# Interface mutations in a minibinder against the KilA-N domain of mimivirus L33

Target, the KilA-N domain of putative KilA-N domain-containing protein L33 from Acanthamoeba polyphaga mimivirus: RYTKCQYCDIYIIIDNENGYINITSLCSIISKKIGKEKTFKQWKKNKTSKEQVEEMAKLEKISEKKLFIDICSGPKKMQGKYIHPGLVTLVVHWISPEFAAKVSLWIEEW

Starting design, an 81-residue minibinder: SREEGLRIAYKYYDPLRNALRNGNSVAVLRIVRELRQELARKGFSPKEQSIVNLAMNFALLEGDNGPEKLPELYLEILDEQ

Backbone model:
Amino acid sequence: RYTKCQYCDIYIIIDNENGYINITSLCSIISKKIGKEKTFKQWKKNKTSKEQVEEMAKLEKISEKKLFIDICSGPKKMQGKYIHPGLVTLVVHWISPEFAAKVSLWIEEW
Amino acid sequence: SREEGLRIAYKYYDPLRNALRNGNSVAVLRIVRELRQELARKGFSPKEQSIVNLAMNFALLEGDNGPEKLPELYLEILDEQ
Repeated sequence: RYTKCQYCDIYIIIDNENGYINITSLCSIISKKIGKEKTFKQWKKNKTSKEQVEEMAKLEKISEKKLFIDICSGPKKMQGKYIHPGLVTLVVHWISPEFAAKVSLWIEEW
Repeated sequence: SREEGLRIAYKYYDPLRNALRNGNSVAVLRIVRELRQELARKGFSPKEQSIVNLAMNFALLEGDNGPEKLPELYLEILDEQ
């Protein structure tokens, strides 16, 4: 039912049936790599994120709650909050300013 | 096919990059939806659509090197082994 993908050391879990992505796990892994806490809870609290969720629901013509699926059963490592892939792009790029800054520091150390 | 997925990814790459750089979240959401709809029409499963989407997201994080890295990223994410 689930696909495990890897980009470098970033482990990504995809629900094969709907393409939704385990954003709880993804944010946790990225936060550890950049050395800063960037959680899905933090993203979800932002006013702009709430507007983005509303817009995605309108585009897909579904309720906002259907953009998220909580998996509380089955293998523990597959549990977490799964979100619609359209929102994943926005969450990943919300994190990206921290990631880009880290890459720039590596270049300067050269 | 891998080639078809990559071709569609390149088609939407610059529009997506520009929407993100302009902070235009509505455009970002619409472009991702159109990308996934085109992949669906070409027979890509929801999982395969998300793999292409993820490869694009990570390529965009590579900045100016993104288009050059996209084929490699797509193959890495596509391989589940």

The site spans helices and strands of the target. Binder helix 2 lies against the helical part, including target Gln52, Met56, Leu59 and Leu90. Helix 3 runs between target Thr89 and the strand residues Ile12, Ile14 and Ile21, while helix 4 reaches target Cys5 and Tyr7.

All structures and changes in binding described here are computational predictions, not laboratory measurements. Each mutant is built on and compared with the working design, the best sequence up to that point.

## 1. Arg30 to Ile

Changing binder Arg30 to Ile makes little difference to the calculation. Both side chains rest on target Leu59, suggesting that a nonpolar surface suffices for this helix 2 contact. The starting sequence remains the working design.

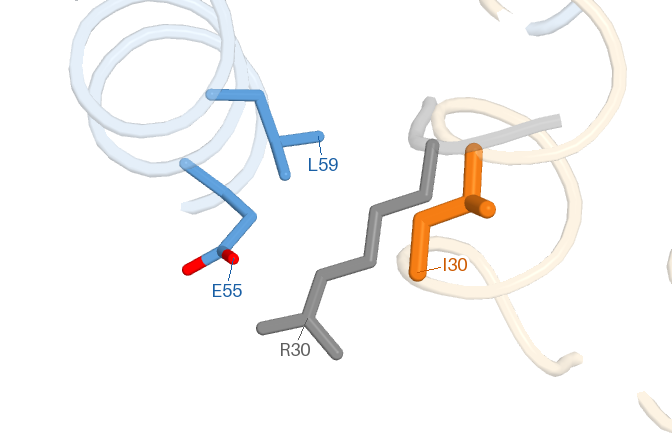
Arg30 to Ile beside target Glu55 and Leu59, with the old side chain gray, the new one orange and target residues blue. The close-ups each come from a single predicted structure, whose polar contacts are dashed; the text counts only contacts that most of the models share.

## 2. Pro46 to Ser and Glu62 to Leu

Pro46 to Ser with Glu62 to Leu, at opposite ends of helix 3, is neutral and is not kept. Serine retains proline's contact with target Asn18 but loses Glu17. Leucine exchanges a hydrogen bond to target Tyr7 for packing against Val103, Ser104 and Ile107, so gains and losses may cancel.

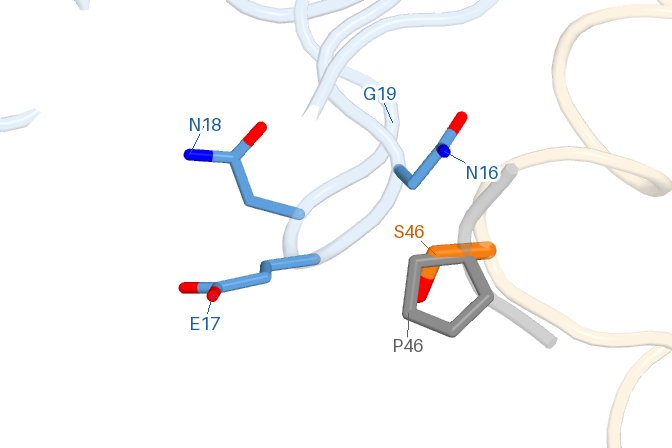
Pro46 to Ser beside the target loop from Asn16 to Gly19.

## 3. Val32 to Asp

Val32 to Asp, in helix 2, is probably disfavored by the calculation and is set aside. Aspartate, like valine, lies against target Gly86, where its charge may be costly to shield from water. Binder Val28 and Asn53 also lose their contacts with target Thr89.

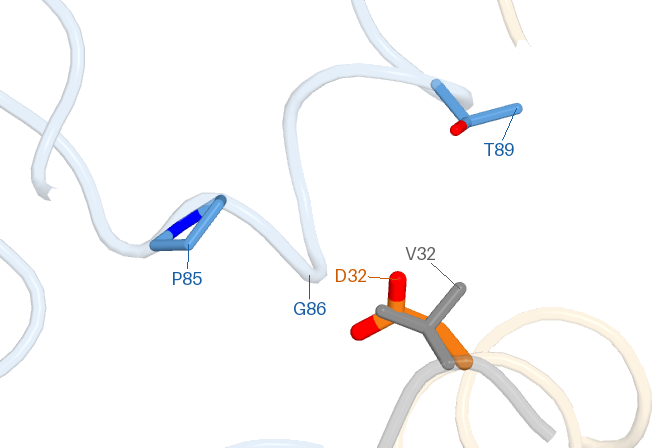
Val32 to Asp near target Pro85, Gly86 and Thr89.

## 4. Leu61 to His and Glu76 to Gln

The calculation is indifferent to Leu61 to His with Glu76 to Gln, so the working design stands. Histidine preserves leucine's packing against target Val92, Ser96 and Phe99, adding Ala100 and a hydrogen bond to Ser96. In helix 4, Gln76 settles against target Tyr7, which glutamate only grazed. These extra contacts bring no predicted advantage.

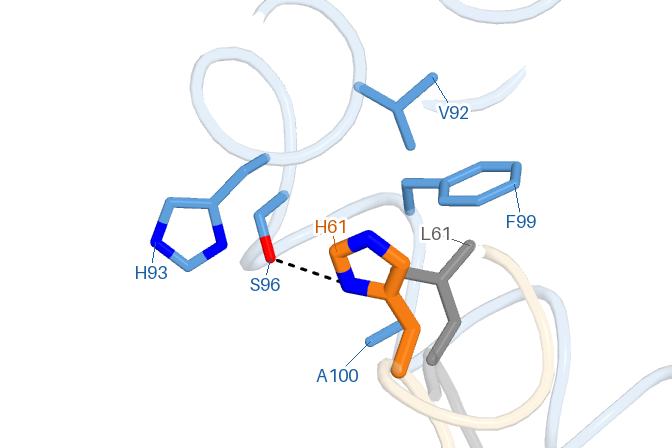
Leu61 to His among target Val92, Ser96, Phe99 and Ala100.

## 5. Leu61 to Ile

Leu61 to Ile is likewise neutral and is not adopted. Isoleucine keeps target Val92 and Phe99 and trades Ser96 for Ala100 and Val103. This largely nonpolar patch appears to accommodate either aliphatic shape.

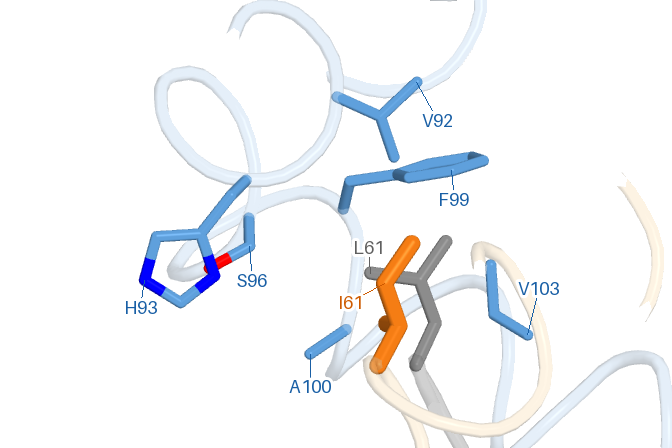
Leu61 to Ile among target Val92, Phe99, Ala100 and Val103.

## 6. Gly5 to Ala, Lys11 to Gln and Ile51 to Val

A mutant combining Gly5 to Ala, Lys11 to Gln and Ile51 to Val ranks level with the working design and does not replace it. The helix 1 positions, 5 and 11, make no lasting target contact, and residue 51 only brushes target Ile14 before and after. Such peripheral placement may explain the tolerance.

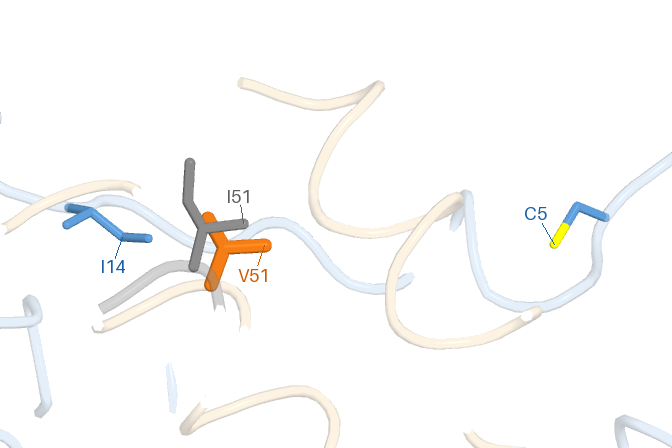
Ile51 to Val near target Cys5 and Ile14.

## 7. Arg33 to Asn and Leu61 to Tyr

Arg33 to Asn with Leu61 to Tyr is disfavored by the calculation and is dropped. The shorter, uncharged asparagine still touches target Leu59, but loses arginine's hydrogen bond to that backbone and its salt bridge to target Glu60. Tyrosine leaves target Val92 and Ser96, reaches Tyr7 and Val103, and bonds to the backbone of Phe99 and Ala100. The lost salt bridge is a plausible cause, although neither mutation is tested alone.

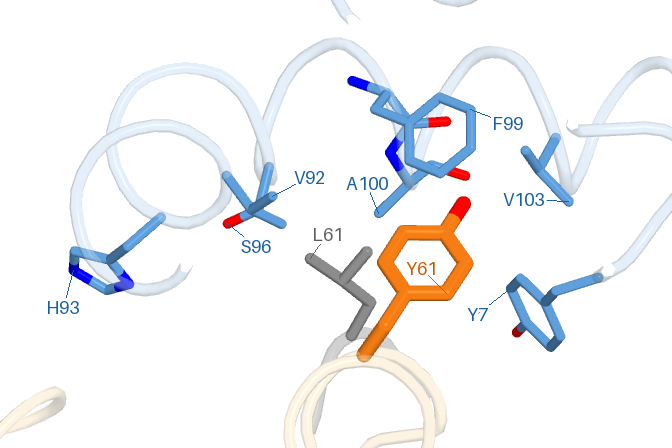
Leu61 to Tyr with target Tyr7, Val92, Phe99, Ala100 and Val103.

## 8. Lys47 to Ser, Ile77 to Trp and Glu80 to Thr

Together, Lys47 to Ser, Ile77 to Trp and Glu80 to Thr are strongly disfavored and are discarded. In the working design, Lys47 meets target Thr3 and Asn16, Ile77 meets target Cys5, and Glu80 skims the same strand. The mutant cannot be placed reliably on the target, so there are no new contacts to explain the result. Crowding by tryptophan is only one possibility.

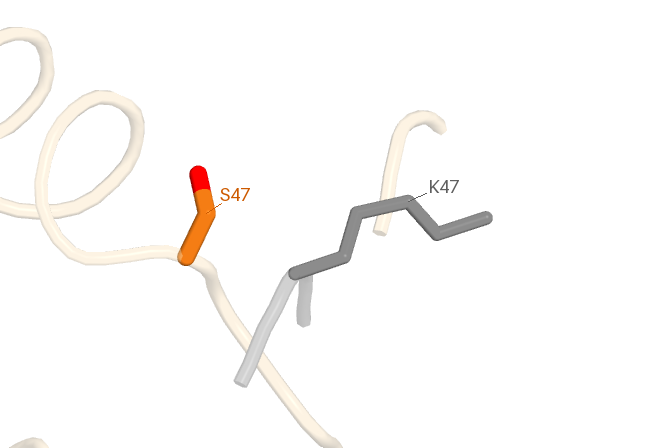
Lys47 to Ser, with the old binder superposed on the new pose and no target residue near enough to draw.

## 9. Lys47 to Gln and Glu62 to Trp

Lys47 to Gln with Glu62 to Trp is neither favored nor disfavored, and is not retained. Glutamine maintains packing against target Thr3 and Asn16, adding Ile14 and a hydrogen bond to Thr3. Tryptophan, like glutamate, bonds to target Tyr7, and also covers Val103 and Ile107. Neither original charge appears essential.

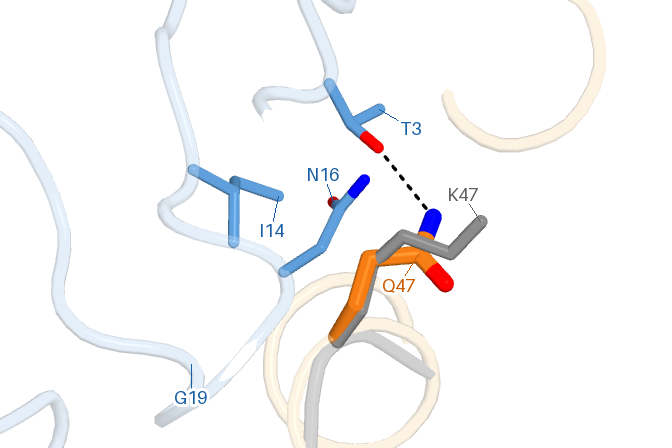
Lys47 to Gln beside target Thr3, Ile14 and Asn16.

## 10. Leu20 to Tyr, Ser25 to Gly and Glu62 to Leu

The calculation shows no preference for Leu20 to Tyr, Ser25 to Gly and Glu62 to Leu, leaving the working design unchanged. Tyrosine takes over the helix 1 contact with target His93. Glycine gives up serine's hydrogen bond to target Gln52 and most of its packing there and at Leu90. Binder Leu62 again trades target Tyr7 for Val103, Ser104 and Ile107, which could mask a small loss.

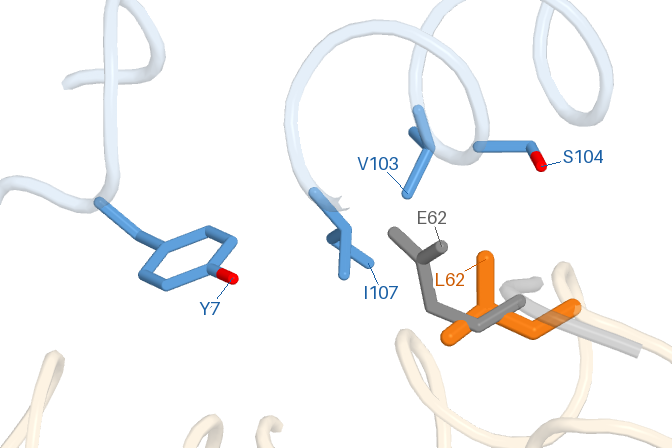
Glu62 to Leu with target Tyr7, Val103, Ser104 and Ile107.

## 11. Asn53 to Thr and Glu80 to Ser

Asn53 to Thr with Glu80 to Ser is favored by the calculation and becomes the working design. Threonine forfeits asparagine's hydrogen bond to target Thr89. Where glutamate hardly reached the strand, serine fits against target Cys5 and Gln6 and bonds to the Gln6 backbone. Binder Glu76 also gains a bond to the backbone of target Cys8. A small hydroxyl side chain may help seat helix 4, but the credit cannot be divided between the mutations.

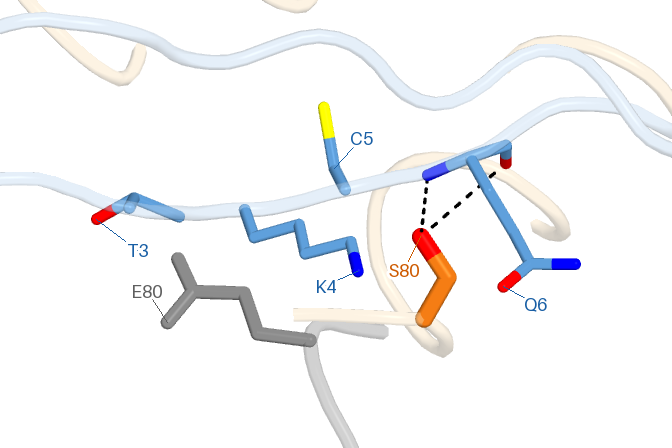
Glu80 to Ser along target Thr3, Lys4, Cys5 and Gln6.

## 12. Val32 to Asp

On this new background, Val32 to Asp is disfavored and is not kept. Aspartate again takes valine's place against target Gly86. Binder Arg30 and Arg36 gain salt bridges to target Glu55 and Glu60, but neighboring helix 2 residues lose packing against target Gly86, Thr89 and Leu90. A confined charge and looser packing may outweigh the new ion pairs.

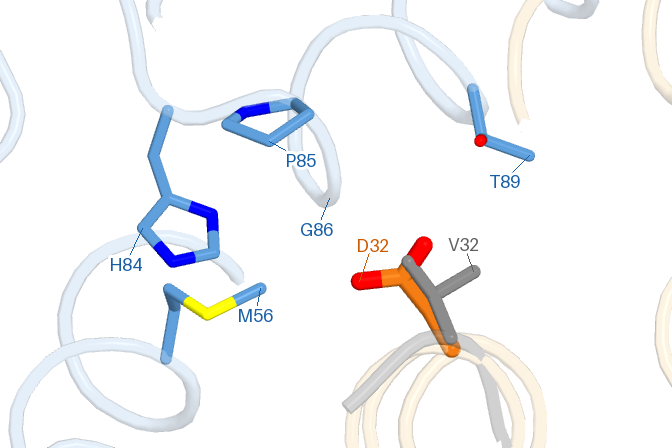
Val32 to Asp with target Met56, His84, Pro85, Gly86 and Thr89.

## 13. Leu61 to Glu

The calculation slightly favors Leu61 to Glu, which is carried forward. Leucine at this stage lies against target Val92, His93 and Phe99, whereas glutamate only skirts Ser96 and Pro97. The contacts do not explain the small gain.

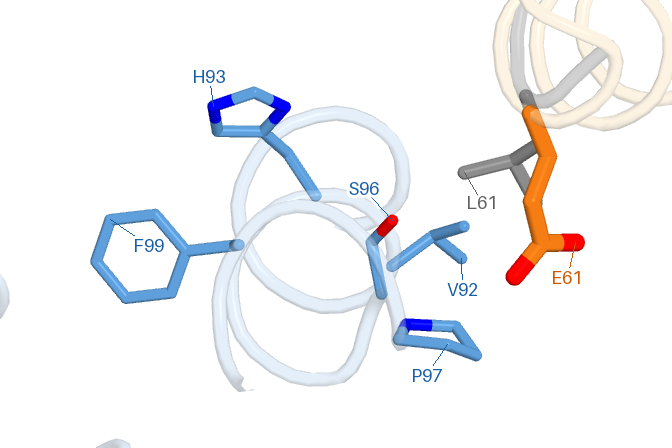
Leu61 to Glu near target Val92, His93, Ser96, Pro97 and Phe99.

## 14. Val32 to Asp, Asn57 to Ala and Ile77 to Met

The combination of Val32 to Asp, Asn57 to Ala and Ile77 to Met is favored by the calculation, and all three enter the working design. Alanine loses asparagine's hydrogen bond to target Thr89 but packs against both Thr89 and Val92. Methionine covers target Cys5 and Tyr7, as isoleucine did. Elsewhere, binder Phe58 reaches target Val92, binder Glu61 bonds to target His93, and binder Arg36 pairs with target Glu60.

Binder Asp32 now has only glancing contact with target Gly86, which may relieve its earlier penalty. Given its results alone, it may simply be tolerated here; no single mutation can be credited.

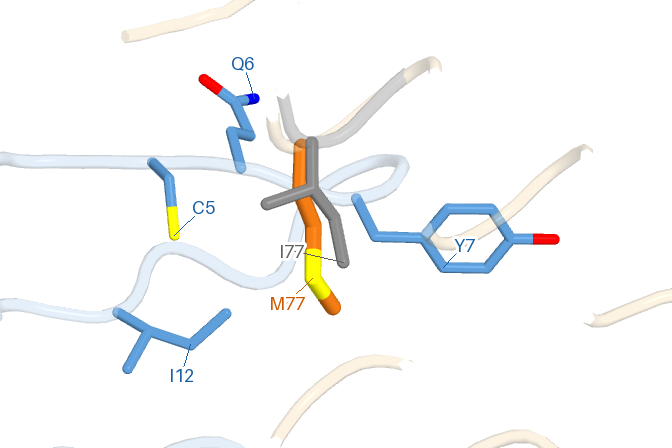
Ile77 to Met beside target Cys5, Gln6, Tyr7 and Ile12.

## 15. Asp32 to Thr and Gln81 to Val

Asp32 to Thr with Gln81 to Val has no appreciable effect and is not adopted. Threonine stays as marginal to the interface as aspartate. The terminal valine makes closer contact with target Thr3 and Cys5, perhaps offset by loss of the salt bridge between binder Arg36 and target Glu60.

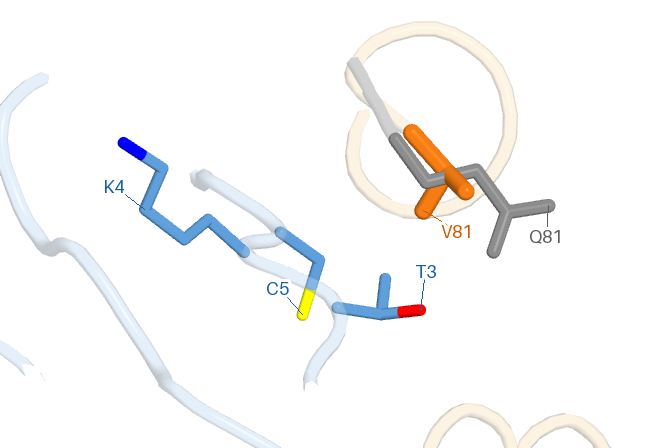
Gln81 to Val beside target Thr3, Lys4 and Cys5.

## 16. Lys47 to Met

Lys47 to Met is neutral in the calculation, so lysine stays. Both residues lie across target Thr3, Ile14 and Asn16. As with glutamine earlier, side-chain reach seems to matter more than charge.

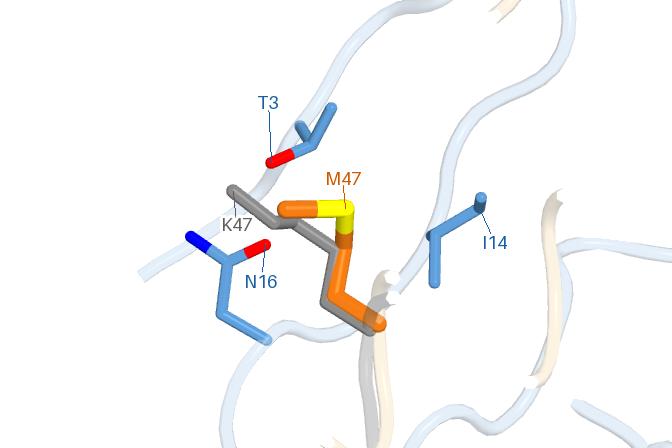
Lys47 to Met with target Thr3, Ile14 and Asn16.

## 17. Phe58 to Tyr and Glu72 to Ala

The calculation disfavors Phe58 to Tyr with Glu72 to Ala, and neither is kept. Phenylalanine occupies a hydrophobic pocket of target Ile10, Ile12, Ile30 and Val92. Tyrosine leaves Ile10 and Ile30 for target Tyr7 and Phe99, possibly because its hydroxyl suits the pocket poorly. Alanine meanwhile replaces glutamate's contact at target Tyr7 with one at Trp110, so either mutation could be responsible.

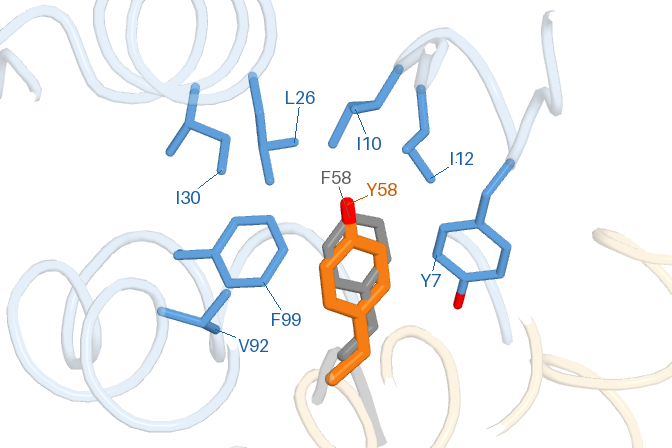
Phe58 to Tyr among target Tyr7, Ile10, Ile12, Ile30, Val92 and Phe99.

## 18. Ser50 to Thr, Glu76 to Trp and Met77 to Phe

Ser50 to Thr, Glu76 to Trp and Met77 to Phe together leave the prediction about unchanged and are not retained. Threonine preserves serine's hydrogen bond to the backbone of target Gly19 and additionally touches Pro85. Tryptophan replaces a backbone hydrogen bond at target Cys8 with packing, while phenylalanine extends methionine's contacts to target Gln6 and Ile12. The added bulk fits without evident benefit.

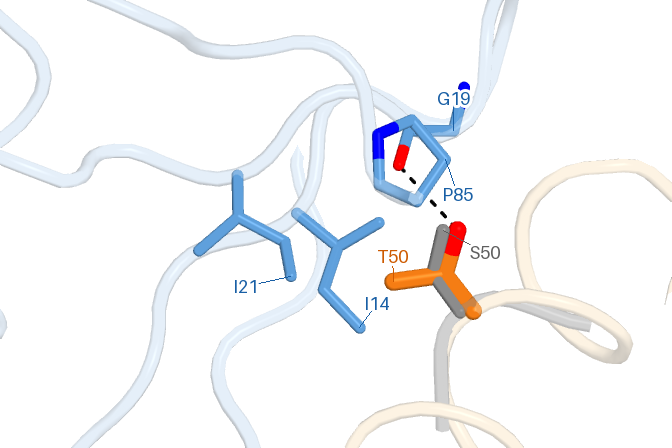
Ser50 to Thr with target Ile14, Gly19, Ile21 and Pro85.

## The final design and what the target prefers

The best design overall is mutant 14: SREEGLRIAYKYYDPLRNALRNGNSVAVLRIDRELRQELARKGFSPKEQSIVTLAMAFALEEGDNGPEKLPELYLEMLDSQ

It carries Val32 to Asp, Asn53 to Thr, Asn57 to Ala, Leu61 to Glu, Ile77 to Met and Glu80 to Ser. The calculation strongly favors it over the start and predicts its interface with confidence.

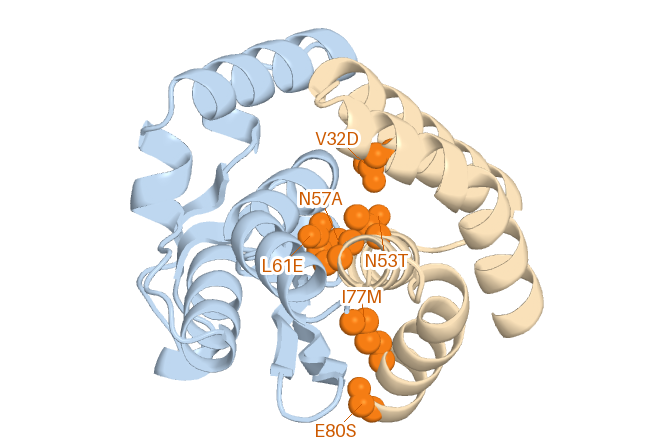
The final complex, with the target pale blue, the binder pale orange and side chains that differ from the start as orange spheres.

The predictions favor a nonpolar center. Binder Val28 and Leu29 cover target Leu90, binder Leu54 covers target Ile12, Ile14 and Ile21, and binder Phe58 fills the adjacent pocket beside a small Ala57. Positions 28, 29 and 54 are never varied, so their importance is inferred from contacts alone.

Around this center, the favored design presents arginines at 33 and 36 to target Glu60, small hydroxyl residues at 50 and 80 to the backbone of target Gly19 and Gln6, and glutamate at 61 to target His93 and Ser96. A long side chain, charged or not, suits binder position 47, and a hydrophobic one suits 77.

The predictions argue against pressing aspartate onto target Gly86. Less certainly, because the evidence comes from combined mutations, they also argue against removing binder Arg33, adding a hydroxyl to binder Phe58, or shortening residue 47 while placing tryptophan at 77.